# Designing a minibinder against a Fur family regulator

The target is a Fur family transcriptional regulator. Its site combines strands, a neighbouring helix and the C-terminal tail, which the 65-residue binder meets with two strands and two helices.

Target sequence: MSELKLSVIQQRVLTILQNEQKAISAYALLEKVKPYGLQSPVQIYRILKKLSGYGLILRLDTLNKYLAYELKNKQNYLLVTICTECQTVQILDSPQFTQVIEQSLVHQDFSPKHHCLELLGQCALCFSKRNKPFIKISEKANG

Starting binder: GFTLEFVAGGQMLELTLRMSREVFRGVRKAFREYLEQGEKTVEEAVVQLFRLTIYFRELARRRRQ

Nothing here is measured: all structures and binding effects are a model's predictions. Each variant is compared with the reference, the best design so far, and its mutations carry forward only if it becomes the new reference. Residues belong to the binder unless marked as the target's.

## Strand 2 and nearby contacts

M12 pairs its backbone with target Q122 and packs against target Q122 and F127. Is predicted binding lower or higher after M12->Q? Neither; essentially the same. Glutamine keeps the backbone hydrogen bond and the target F127 contact, which apparently suffice.

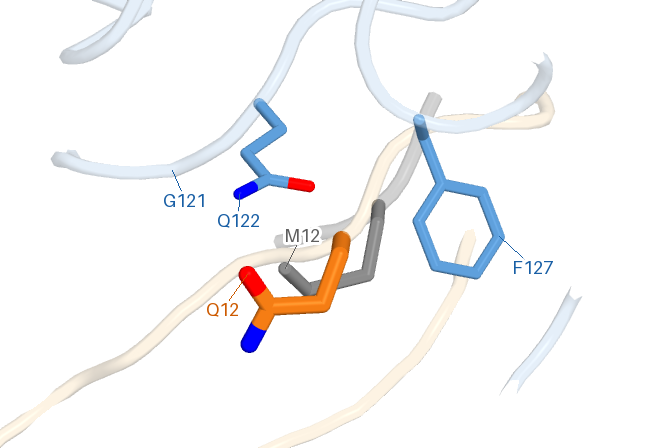
M12->Q beside target Q122 and F127, with the old side chain gray, the new one orange and target residues blue. Dashes in these pictures mark polar contacts in a single prediction; only those that persist from model to model count as bonds in the text.

Q11 hydrogen-bonds to target Q90 and touches target C123 and A124. How does Q11->Y affect the modelled bound state? It is strongly destabilised. No reliable pose emerges, so the cause is unclear.

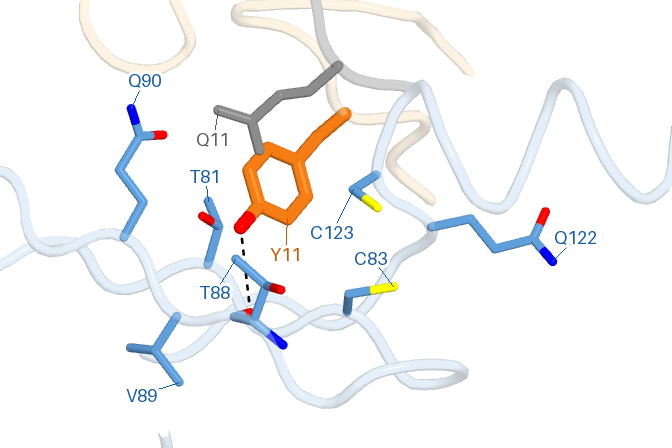
Q11->Y near target T81, Q90 and C123.

E14 makes a backbone hydrogen bond with target L120. What's the verdict on E14->I? Neutral: predicted binding is unchanged. The bond survives, probably because it needs no particular side chain.

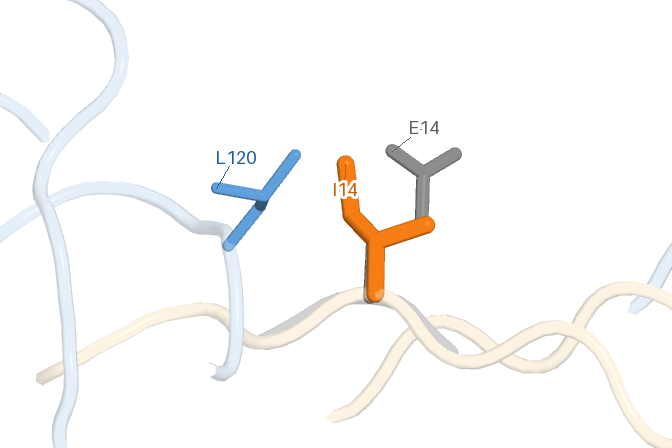
E14->I beside target L120.

E14 pairs with target L120, while R51 grazes target V100. Is binding lower or higher after E14->Q with R51->A? Lower in the prediction, with no dependable pose. Position 14 has already tolerated losing its charge, which casts suspicion on R51->A without isolating it.

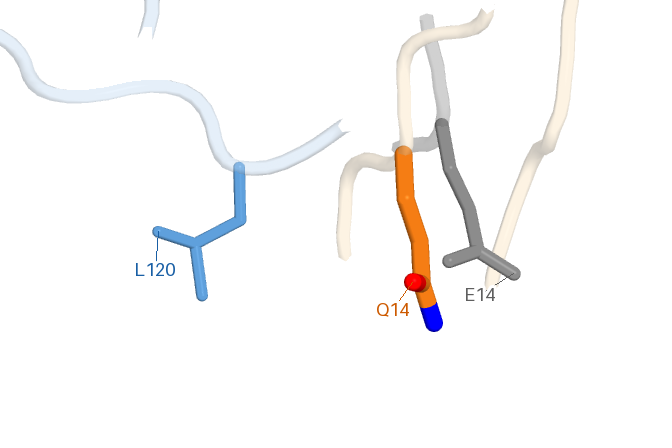
E14->Q beside target L120.

E5 pairs with target K136, and E43 hydrogen-bonds to target S94. What do E5->G and E43->D do to the computed bound state? It is about as stable as before. G5 pairs with target S138 instead, and the shorter D43 touches target S94 without hydrogen bonding. E14 loses its backbone bond while F50 gains target L117, so losses and gains may cancel.

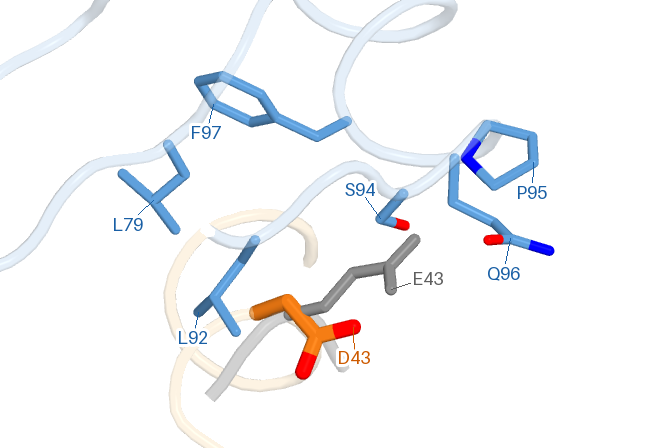
E43->D near target S94, Q96 and F97.

Q11 still bonds to target Q90, beside target C123 and A124. What's the verdict on Q11->W? Highly favourable: predicted binding improves greatly, making this the reference. Tryptophan trades the hydrogen bond for packing against target T81, I82, C83, T88, Q90, Q122 and C123. Elsewhere, L13 reaches target T81, F50 reaches target L117, and G1 pairs with target N142. Given tyrosine's result, the fit of the broad indole ring probably matters more than aromaticity alone.

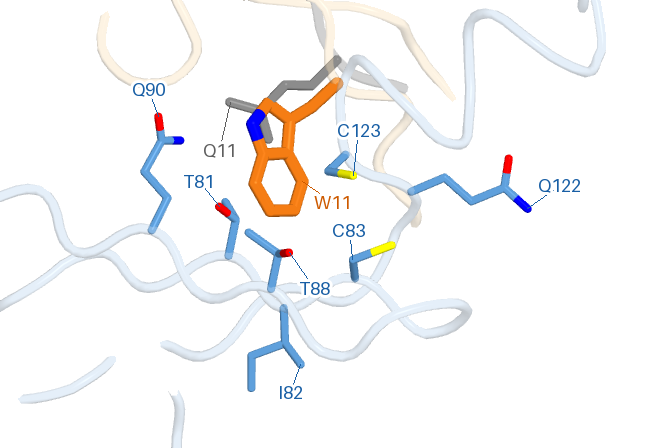
Q11->W among target T81, C83, Q90 and Q122.

## Strand 1, helix 1 and the target's tail

F6 only brushes target K136, as R21 does target E139. Does binding fall or rise with F6->L and R21->Q? It is predicted to fall. Neither replacement holds a steady target contact, and L4 loses target I137. The original residues may help position strand 1, though their roles cannot be separated.

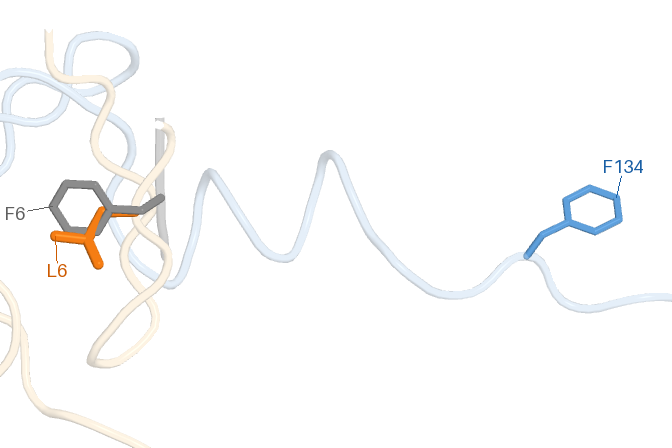
F6->L near target F134.

L4 packs on target I137, while E5 skims target K136 and I137. How does the modelled complex respond to L4->R with E5->D? It is greatly destabilised, and its pose is uncertain. Placing a charge against a hydrophobic isoleucine is a plausible cause, but the shorter aspartate may contribute.

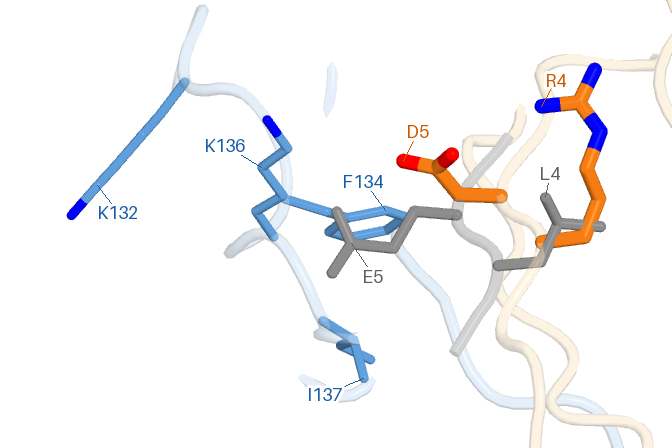
L4->R and E5->D near target K136 and I137.

R28 forms a salt bridge with target E139, and R32 rests on target I137. What's the verdict on R28->Q with R32->V? Neutral, with similar predicted binding. Q28 now touches target I137 and V32 touches target I135, so fresh packing may offset the lost bridge.

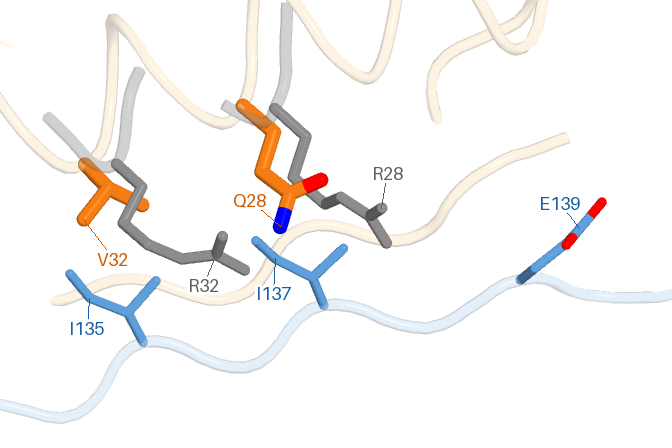
R28->Q and R32->V near target I135, I137 and E139.

G1 pairs with target N142, and F2 lightly contacts target E139 and K140. Is computed binding lower or higher after G1->N with F2->R? It hardly moves. N1 loses the backbone bond, while salt bridges join R2 to target E139 and E14 to target K140. Such bridges may gain little over interactions with water.

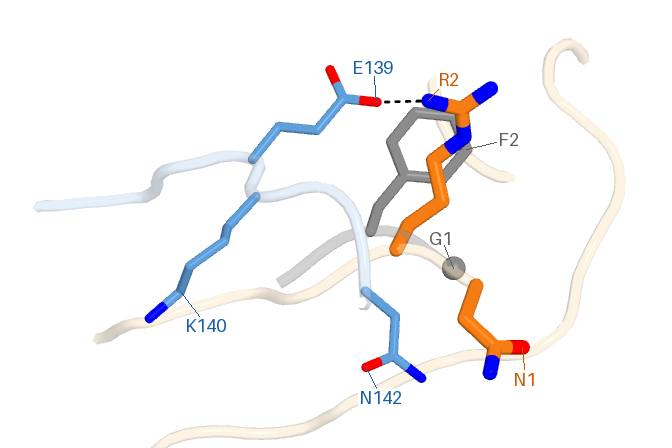
G1->N and F2->R near target E139, K140 and N142.

E5 has only marginal contact with target K136 and I137. How would you characterise the impact of E5->H? The predicted bound state is essentially as stable. Histidine is just as peripheral, which probably explains the tolerance, although W11 and M12 lose a little packing.

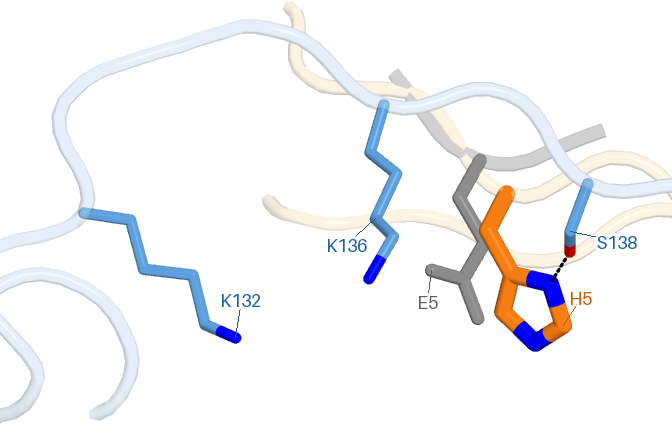
E5->H near target K136 and S138.

F2 grazes target E139 and K140, and L4 lies against target I137. What's the verdict on F2->W with L4->I? Neutral: binding is expected to stay the same. W2 packs on target E139 without evident benefit, and I4 preserves the hydrophobic contact with target I137.

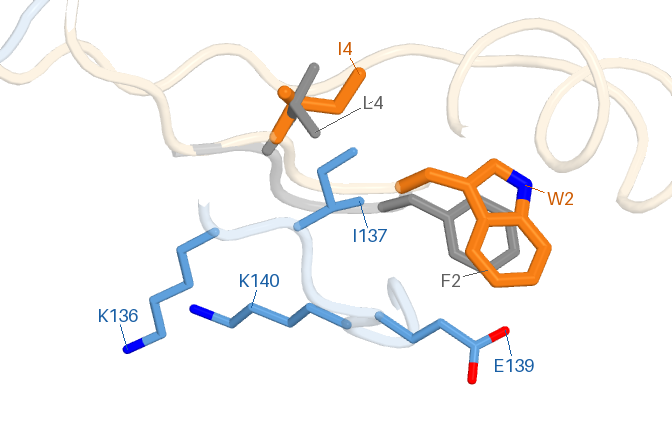
F2->W and L4->I near target I137 and E139.

## Strand 2 and helix 2

L13 packs against target T81. Is binding lower or higher after L13->G? Far lower in the model, which finds no convincing pose. Glycine removes the side chain and frees the backbone, probably leaving a gap and loosening the strand.

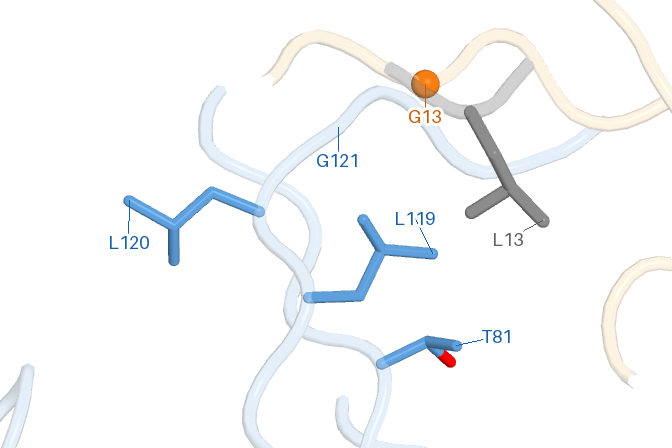
L13->G near target T81 and L119.

R51 makes only glancing contact with target V100. What is the impact of R51->V on the bound state? It is predicted to be severely destabilised. Valine has no steady target contact. V47 gains target V100, but E43 and F50 lose packing on target S94 and L117, suggesting that helix 2 shifts.

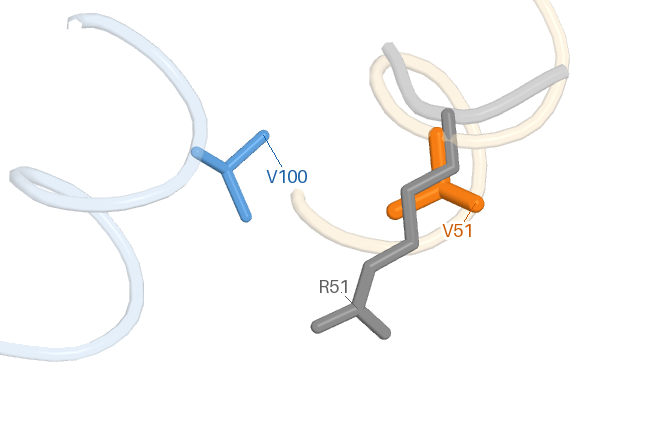
R51->V near target V100.

Again starting from R51 at the edge of target V100, what's the verdict on R51->F? Very unfavourable, with much weaker predicted binding. F51 does pack on target V100, yet G1, F24 and R28 lose contacts with the target's tail. Every replacement tried here is nonpolar, so arginine's charge or flexibility may support the fold or docking; its direct contacts don't explain the effect.

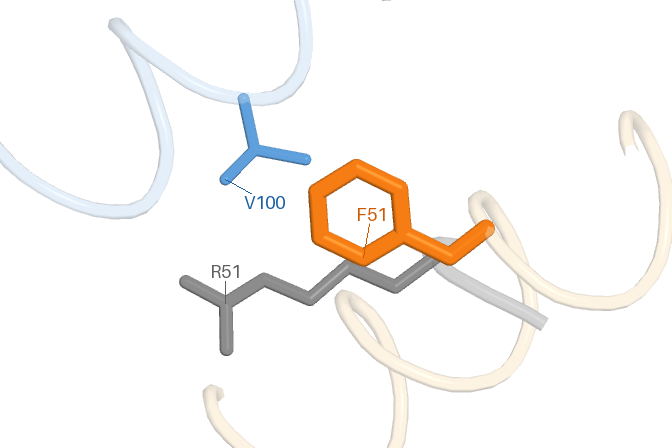
R51->F beside target V100.

M12 contacts target Q122 and F127, and L15 touches target L119. Is predicted binding lower or higher after M12->L with L15->M? Higher, and this variant becomes the reference. L12 keeps its partners and adds target F134, while M15 stays on target L119. F6 gains target I137, V7 pairs with target K136, and E14 forms a salt bridge with target K140. Better seating of the tail may explain the gain, but neither mutation is tested alone.

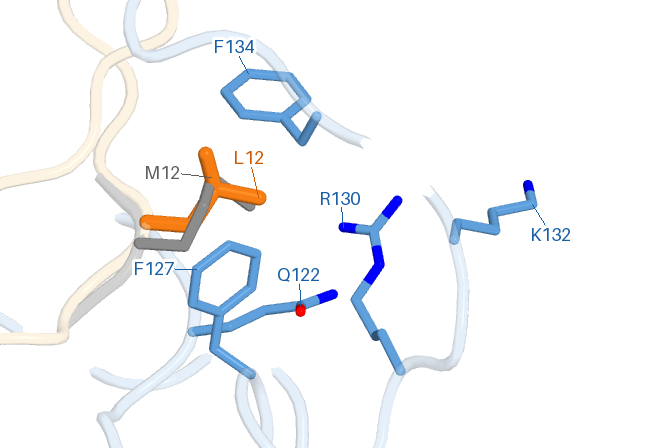
M12->L among target Q122, F127 and F134.

## Packing across the site

F6 now packs on target I137, and V47 on target Q96, F97 and V100. How do F6->L and V47->I affect the computed bound state? It is sharply destabilised. L6 has no lasting target contact, I47 loses target V100, and T3 and E5 lose hydrogen bonds to the tail. Both variants containing F6->L fare worse, hinting that the ring matters, though each carries another mutation.

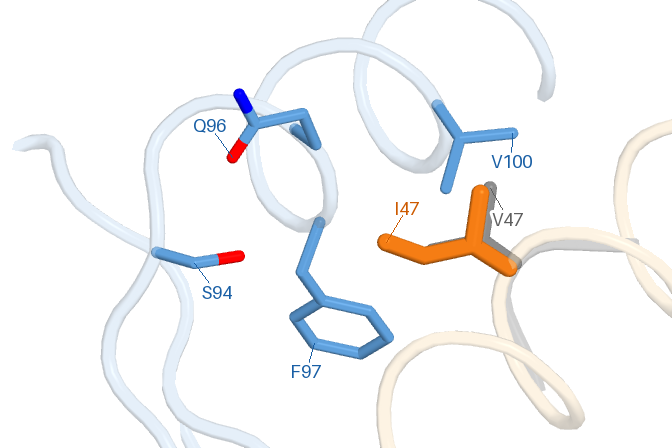
V47->I near target Q96, F97 and V100.

L4 touches target I137 and E139, and F31 also covers target I137. What's the verdict on L4->S with F31->V? Strongly unfavourable: predicted binding is much weaker. Neither smaller residue keeps steady contact, and T3 lets go of target K140 and N142. Together the mutations probably dismantle the hydrophobic cradle holding the tail.

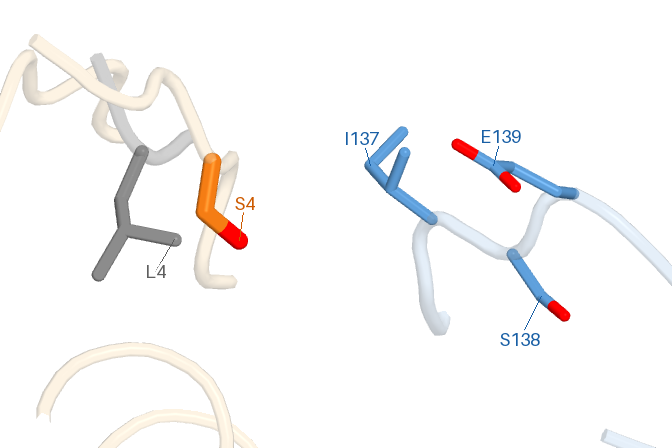
L4->S near target I137 and E139.

W11 covers the target's patch around T81, C83 and Q122, while I54 packs on target Q103 and S104. Is binding lower or higher after W11->Q with I54->R? Much lower, by prediction. Q11 recovers its hydrogen bond to target Q90 but gives up the broad packing, and R54 merely brushes target Q103. The earlier single mutation at position 11 implicates the loss of tryptophan; the share of I54->R is unknown.

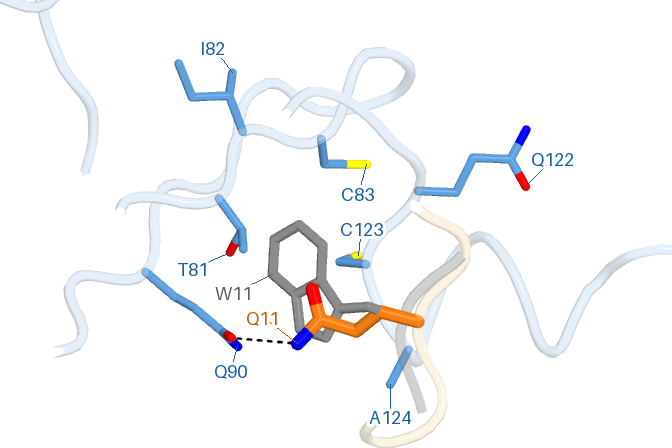
W11->Q among target T81, Q90 and C123.

## What the target wants from a binder

The best design carries Q11->W, M12->L and L15->M. It is predicted to bind far better than the start, with a confidently modelled interface.

Final binder: GFTLEFVAGGWLLEMTLRMSREVFRGVRKAFREYLEQGEKTVEEAVVQLFRLTIYFRELARRRRQ

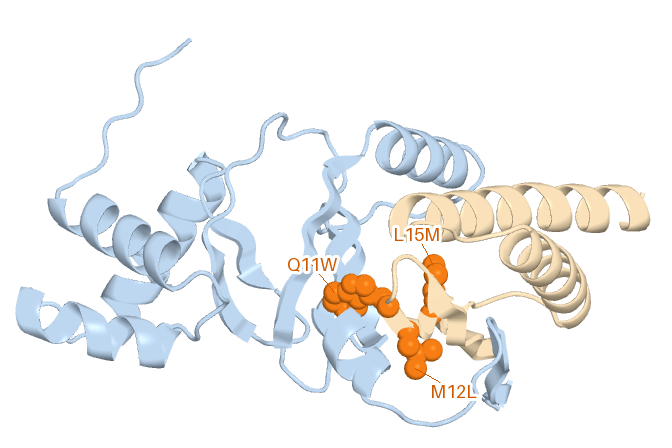
The final complex, with the target pale blue, the binder pale orange and side chains that differ from the start as orange spheres.

The predictions favour a strand 2 that pairs with target L120 and Q122 and presents well-fitted hydrophobic side chains. Tryptophan at 11 brings the clearest gain. L13 packs on target T81 and L119, and L12 and M15 are favoured as a pair, contacting target F127, F134 and L119.

At the tail, the models favour backbone pairing along strand 1 and hydrophobic cover for target I137: leucine or isoleucine at 4, and probably phenylalanine at 6 and 31. On helix 2, V46, V47, F50 and I54 cover the target's face from F97 to S104, though none is tested alone. Position 51 is best left as arginine.

Positions 1, 2, 5, 14, 28, 32 and 43 tolerate some substitutions, and adding or removing salt bridges makes little predicted difference in those variants. The predictions argue against tyrosine at 11, glycine at 13, nonpolar residues at 51 and, on evidence from paired mutations, polar or charged residues at 4.